The target is a four helix bundle protein.

Target sequence: MSKELKARTKVFAHRCVKLALSLPNHTLGNHIKGQLIRCSTSTAANYRAACVAISTKSFVAKLSISIEEVDECEFWMQFAVDESLINLNMSEALIKESKELTAIFITSRKTVQKNMKNSE

Starting minibinder sequence: MTKQEAVIAFVILVAEIMAQGPGEDYKELLKEFAEQGEKAKKSPNPQKALESLIEKFSEKYAALQ

Computed backbone of the complex, before any changes:
């Protein structure tokens, strides 16, 4: 498969880091920069970990971290827009991507959790 | 691969197809894969059925890209 979701989440993290590094060098800008870099890279790393899980419980645990972290990416990007540190044009595509990844991951977790119940 | 690993692989491929968005070819592939996946889970050997299904639909998915 030439376009893997692992690669897509890594690209998302790189784009979020690039956006974060464009934030102004003051207290709030530096705070959001740190947070956005952390949650975007954590999103990608934990999804990668989920893909190598050998149990459904471990998969759900790692995927749940990715869900929380990618949702937080949306929060910090929107917060930076609300505070006029970046404009919507700079972030709109990334905010949309964070929402799409969140939806994909939630659906994936739901599917696995359904299979865990049926296997009991 | 184990049954749990097969379920994980199935879900990952579902996620990959879903991530392509609303394209009609991908939407049809996703529907077919999900339906056959549910049948595979009820077969006499769900692990082997899922493994075969994942291989088949991985090839179909690659052909659309």
């Amino acid at each position: 498969m030439s376009k893997e979701l692992k690669a897509r989440t890594k690209v998302f993290a790189h784009r979020c880091v690039k956006l974060a590094l464009s934030l102004p060098n003051h207290t709030l800008g530096n705070h959001i920069k740190g947070q956005l870099i952390r949650c975007s890279t954590s999103t990608a790393a934990n999804y990668r970990a989920a893909c190598v899980a050998i149990s459904t419980k471990s998969f759900v645990a790692k995927l749940s971290i990715s869900i929380e972290e990618v949702d937080e990416c949306e929060f910090w990007m929107q917060f930076a827009v609300d505070e006029s540190l970046i404009n919507l044009n700079m972030s709109e595509a990334l905010i949309k991507e964070s929402k799409e990844l969140t939806a994909i991951f939630i659906t994936s977790r739901k599917t696995v959790q359904k299979n865990m119940k049926n296997s009991e | 691969m184990t049954k749990q690993e097969a379920v994980i692989a199935f879900v990952i491929l579902v996620a990959e197809i879903m991530a392509q968005g609303p394209g009609e070819d991908y939407k049809e592939l996703l529907k077919e894969f999900a339906e056959q996946g549910e049948k595979a889970k009820k077969s006499p050997n769900p692990q082997k059925a899922l493994e075969s299904l994942i291989e088949k639909f991985s090839e179909k998915y690659a052909a659309l890209q």

All structures and binding outcomes here are computational predictions, not experimental measurements.

## Step 1: positions 15 and 61

The binder receives A to V at position 15, which grazes target L5, I104 and S108, and Y to P at position 61, which rests against target M1. The variant is predicted to bind far worse than the start. No reliable complex emerges; valine may crowd the interface, or proline may disrupt helix 3.

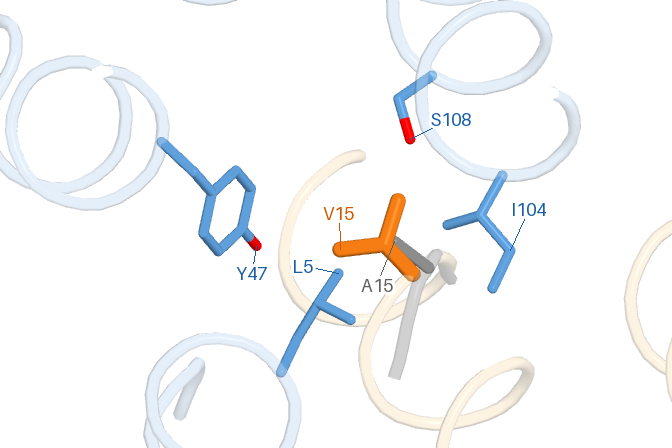
A to V at position 15 (old side chain gray, new orange), with target L5, Y47, I104 and S108 in blue. These views use one predicted model apiece and draw its polar contacts as dashes; only those that persist from model to model count as bonds in the text.

## Step 2: position 7

V to F at position 7 enlarges a helix 1 residue lying against target N115. It comes out behind in the prediction. The binder cannot be placed with confidence, possibly because the ring is too bulky here.

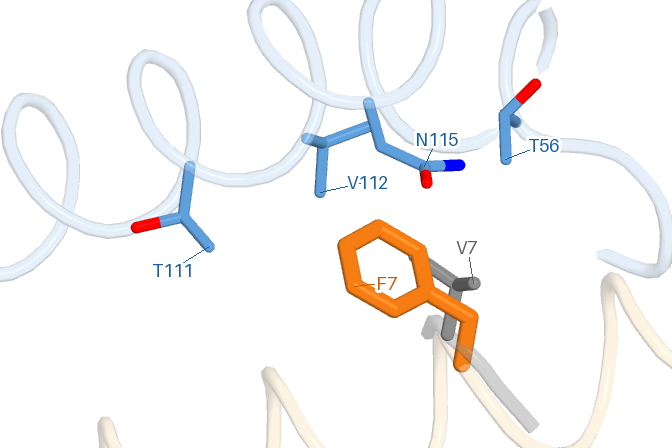
V to F at position 7, with target T56, V112 and N115.

## Step 3: position 19

A to W at position 19 alters a residue whose backbone hydrogen-bonds to target R8. A much weaker binder is expected. No dependable arrangement is found, suggesting little room for tryptophan where the backbone approaches the target.

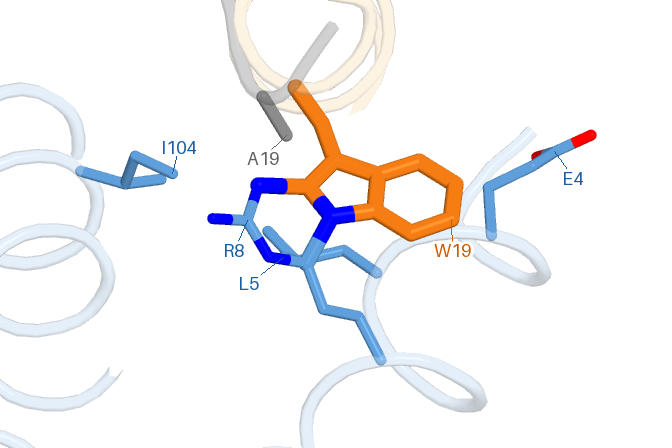
A to W at position 19, with target L5, R8 and I104.

## Step 4: positions 4 and 35

Q to R at position 4 accompanies E to A at position 35. Binder Q4 touches target S55 and hydrogen-bonds to the backbone and side chain of T56, while binder E35 has no lasting contact. Predicted binding is far worse. The complex is uncertain, though position 4, being at the interface, is the likelier cause.

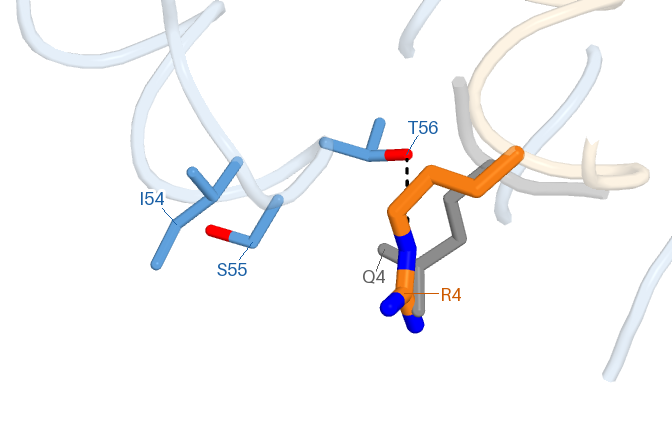
Q to R at position 4, with target I54, S55 and T56.

## Step 5: position 12

I to R at position 12 replaces a side chain nestled against target C51 and F59. The variant falls far behind in the prediction. It has no convincing binding mode, plausibly because burying a charge in this nonpolar patch is costly.

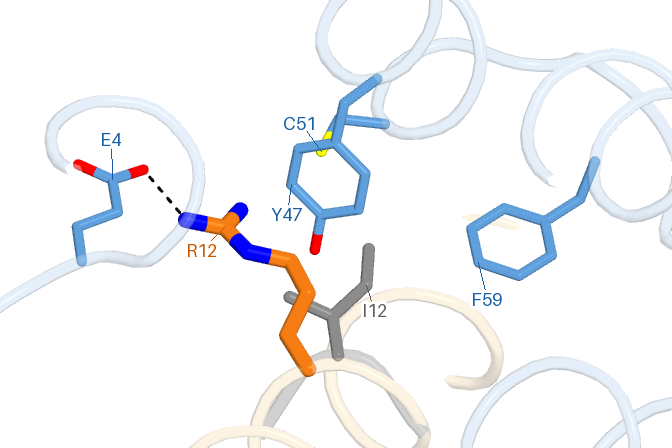
I to R at position 12, with target Y47, C51 and F59.

## Step 6: positions 5 and 8

The mutations are E to S at position 5, which touches target I54, and I to L at position 8, which meets target A53, S55, T56 and F59. The pair is predicted to bind much worse. Without a trustworthy complex the cause is unclear: serine may be too short, or leucine's branching may fit poorly.

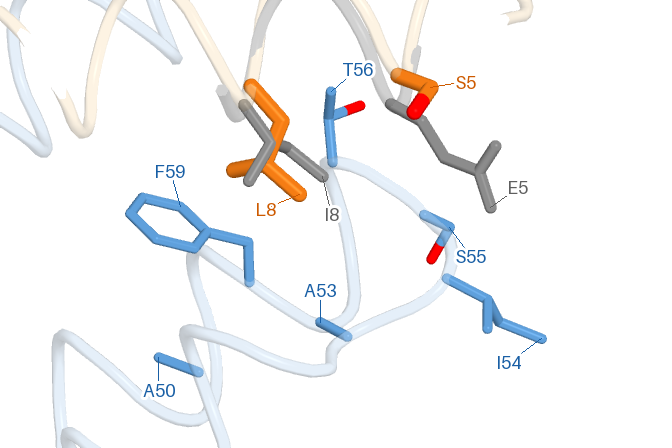
E to S at position 5 and I to L at position 8, with target I54, T56 and F59.

## Step 7: positions 16 and 41

Still on the starting design, E to D at position 16 joins K to L at position 41. Binder E16 touches target M1, E4 and L5 and hydrogen-bonds to the L5 backbone; binder K41, on helix 2, hydrogen-bonds to target N115. The result is expected to be a far stronger binder, and both mutations are kept.

D16 retains the backbone bond and the contact with target E4, while L41 only brushes N115. Binder I8 gains target I54, and binder E38 forms a salt bridge with target K114. The shorter acid may fit better, or removing lysine may ease repulsion near K114; neither mutation is tested alone.

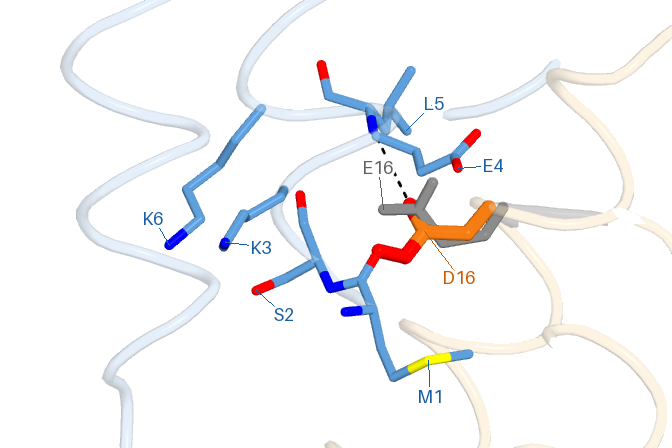
E to D at position 16, with target M1, E4 and L5.

## Step 8: position 14

V to Q at position 14 changes a helix 1 residue with no persistent target contact. It comes out ahead in the prediction and is carried forward. Q14 hydrogen-bonds to target T111, which valine is probably too short to reach. Binder F10 and L41 settle against target T111 and N115 respectively, while binder I12 loses target F59.

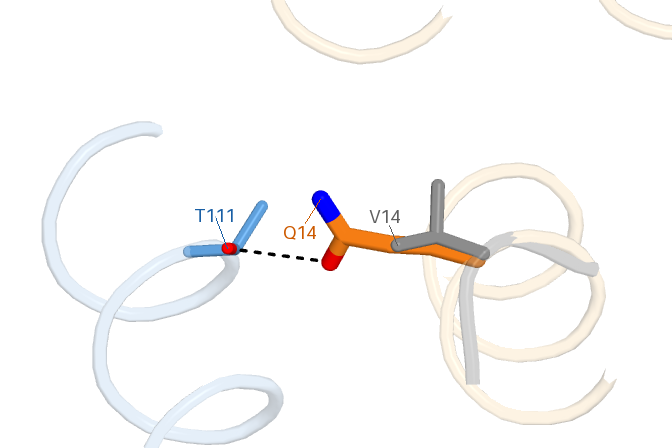
V to Q at position 14, with target T111.

## Step 9: positions 4 and 14

Q to R at position 4 and Q to N at position 14 replace the hydrogen-bond partners of target T56 and T111. The variant is predicted to bind far worse than the best design so far. No reliable complex forms, as in step 4, which casts suspicion on the shared arginine.

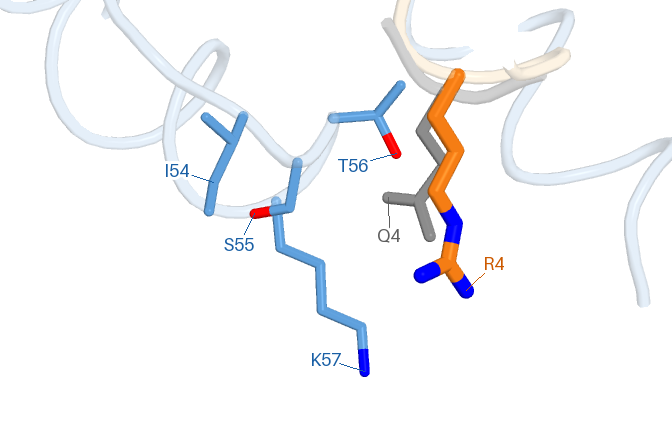
Q to R at position 4, with target S55, T56 and K57.

## Step 10: position 7

V to N at position 7 puts an amide where valine touches target T56 and N115. A stronger binder is expected, and the mutation stays. N7 keeps those contacts and adds hydrogen bonds to target N115 and the V112 backbone, while binder I12 regains target F59. A compact polar group appears to suit this site better than valine or phenylalanine.

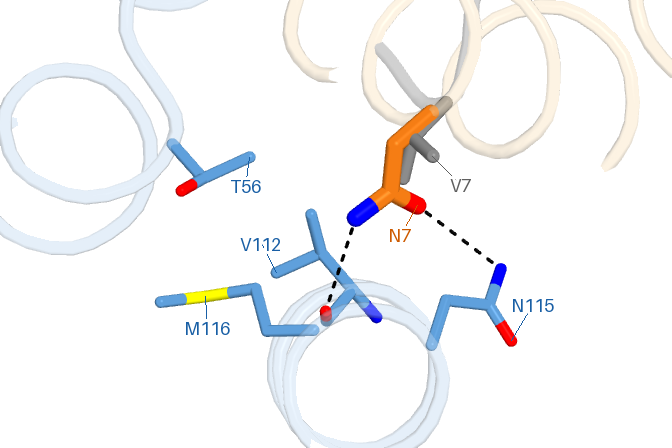
V to N at position 7, with target T56, V112 and N115.

## Step 11: positions 14 and 65

Q to S at position 14 shortens the partner of target T111, and Q to Y at position 65 changes the binder's last residue, which skims target K3. Together they are predicted to bind worse. Binder Y65 and Y61 engage K3, but S14 has no steady contact, a loss that may outweigh those gains.

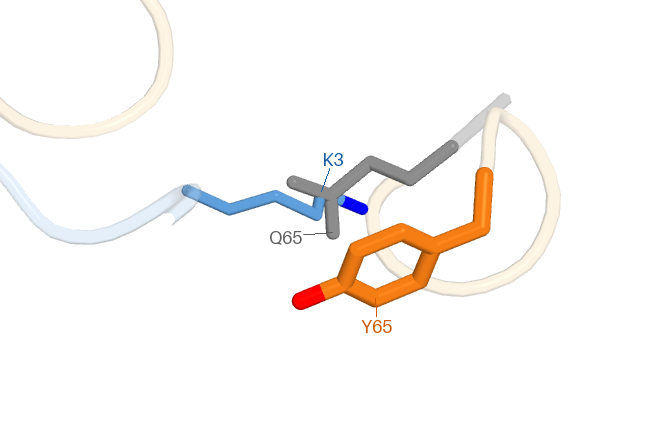
Q to Y at position 65, with target K3.

## Step 12: position 4

Q to R at position 4 is now made alone, replacing the glutamine that touches target S55 and hydrogen-bonds to T56. The prediction puts it far behind. R4 leans on T56 without hydrogen bonding. Glutamine's amide both donates and accepts hydrogen bonds, a pairing the longer, donor-only arginine probably cannot reproduce.

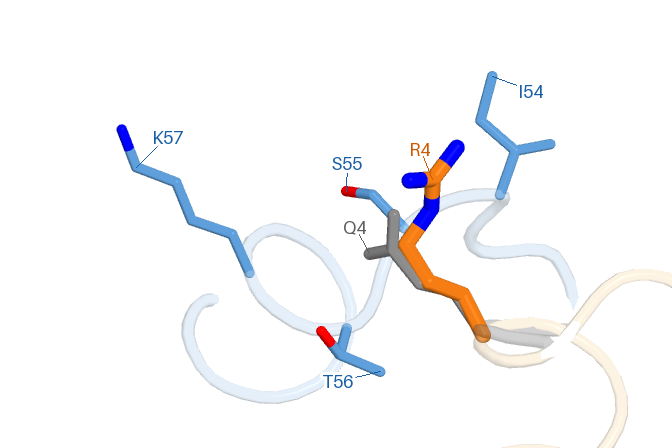
Q to R at position 4, with target I54, S55, T56 and K57.

## Step 13: positions 14 and 38

This step combines Q to F at position 14, the partner of target T111, with E to K at position 38, the salt-bridge partner of target K114. The variant is expected to be a much weaker binder. F14 merely grazes target T107 and T111, K38 holds no contact, and binder N7 and F10 lose packing. Repulsion between the lysines may contribute.

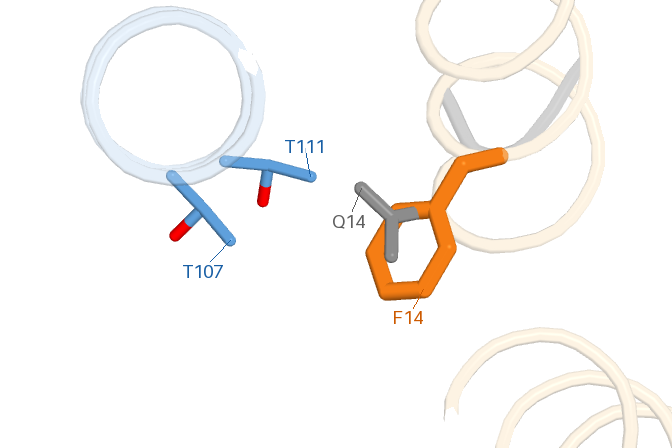
Q to F at position 14, with target T107 and T111.

## Step 14: positions 4 and 7

Q to H at position 4 and N to Y at position 7 exchange the amides bonded to target T56, V112 and N115 for rings. Binding is predicted to be far worse. H4 still touches T56 and Y7 touches N115, but their hydrogen bonds are gone, probably because the rings cannot match the amides' geometry.

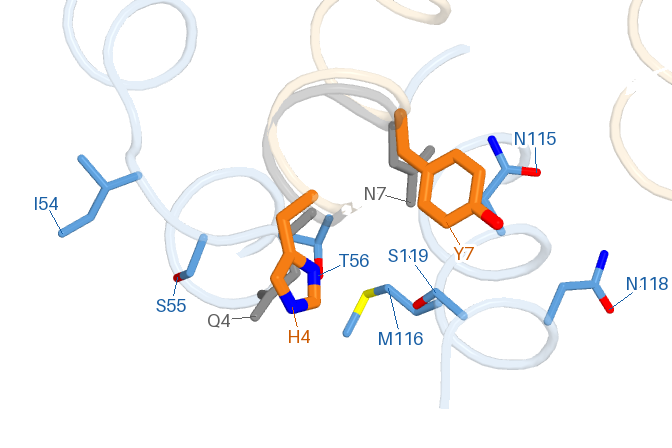
Q to H at position 4 and N to Y at position 7, with target T56 and N115.

## Step 15: positions 8 and 14

I to T at position 8, which covers target A53 through T56 and F59, comes with Q to H at position 14, which bonds to target T111. The design comes out far behind in the prediction. T8 retains only F59, H14 hardly reaches the target, and binder Q4 and N7 lose some hydrogen bonding. Isoleucine's nonpolar bulk may help seat its neighbors.

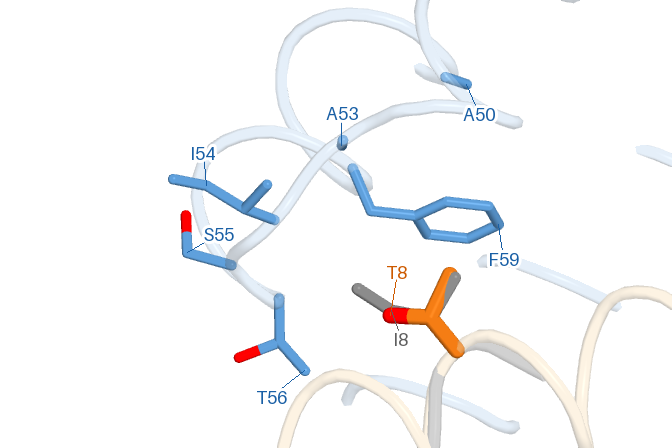
I to T at position 8, with target A53, I54, T56 and F59.

## Step 16: positions 33 and 41

Helix 2 receives F to M at position 33, which lacks a stable target contact, and L to S at position 41, which lies against target N115 and N118. This variant is predicted to bind better and becomes the best design so far.

M33 stays off the interface. S41 still touches N115, hydrogen-bonds to N118, and bonds backbone to backbone with target S119. Binder K3, Q4 and K42 gain target S119, M116 and N118 respectively, although binder N7 and F10 shed some packing. Serine may let the target's C-terminal end approach more closely, but an indirect effect of methionine is also possible.

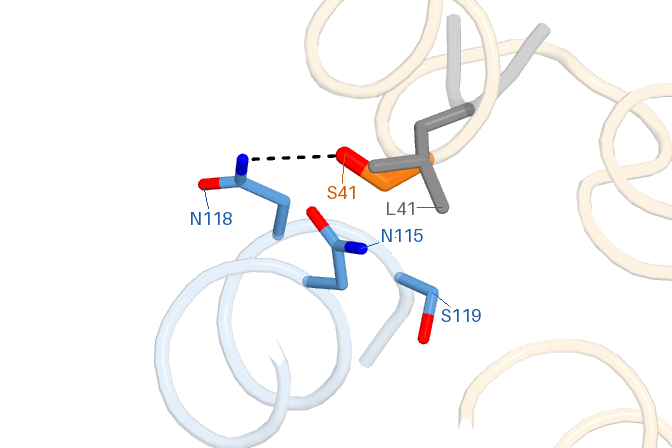
L to S at position 41, with target N115, N118 and S119.

## Step 17: position 4

Q to R at position 4 is applied to the updated design, where glutamine touches target S55 and M116 and hydrogen-bonds to T56. It is expected to be a weaker binder. R4 again only rests on T56, and binder D16 sits near the like-charged target E4. The missing hydrogen bonds remain the likely cause.

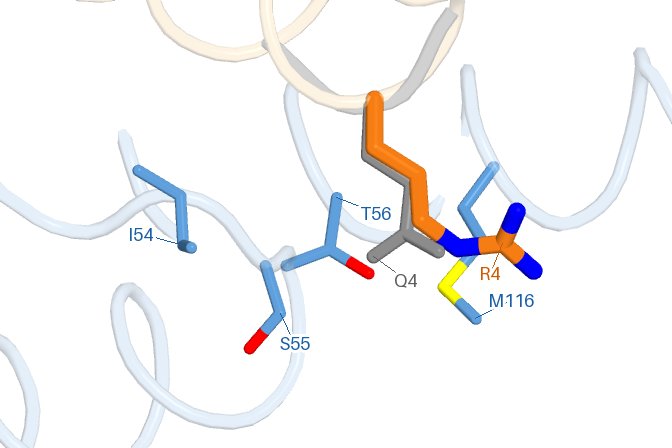
Q to R at position 4, with target S55, T56 and M116.

## Step 18: position 14

Q to M at position 14 swaps the amide bonded to target T111 for a nonpolar chain of similar length. Predicted binding is about the same, and glutamine is retained. M14 lightly touches T111, and binder S41 shifts its hydrogen bond from target N118 to N115. Length and flexibility may therefore matter more at position 14 than the hydrogen bond itself.

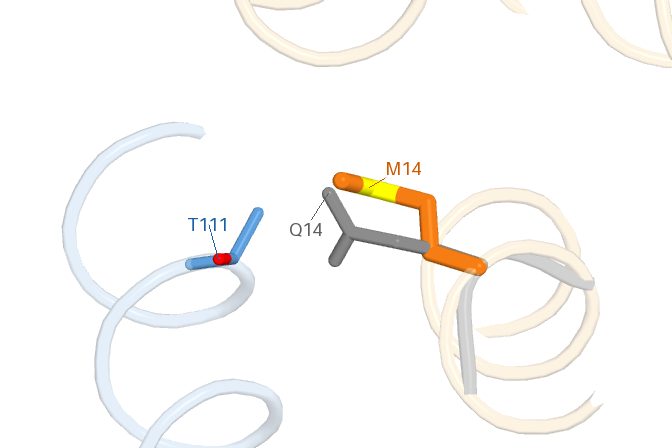
Q to M at position 14, with target T111.

## What the predictions favor

The best design overall comes from step 16 and is predicted to bind far better than the start. It carries the new residues N7, Q14, D16, M33 and S41.

Final sequence: MTKQEANIAFVILQADIMAQGPGEDYKELLKEMAEQGEKASKSPNPQKALESLIEKFSEKYAALQ

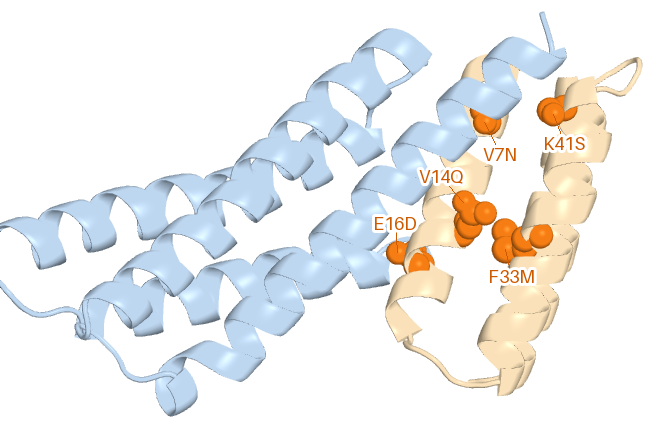
The final complex, with the target pale blue, the binder pale orange and side chains that differ from the start as orange spheres.

The predictions favor a nonpolar center on binder helix 1, with I8, V11 and I12 gathered around target F59. Beside it they favor amides: Q4 for target T56, and N7 for target V112 and N115. Position 14 suits a long, flexible side chain near target T111, while binder D16 and A19 hydrogen-bond to target L5 and R8. On helix 2, an acid at 38 facing target K114 and a small polar residue at 41 appear favorable, although that evidence comes from paired mutations.

The predictions disfavor arginine at 4 or 12 and large rings at 7 or 19. Replacing I8, reversing the charge at 38 and putting proline in helix 3 also look unfavorable, but none of these is tested alone.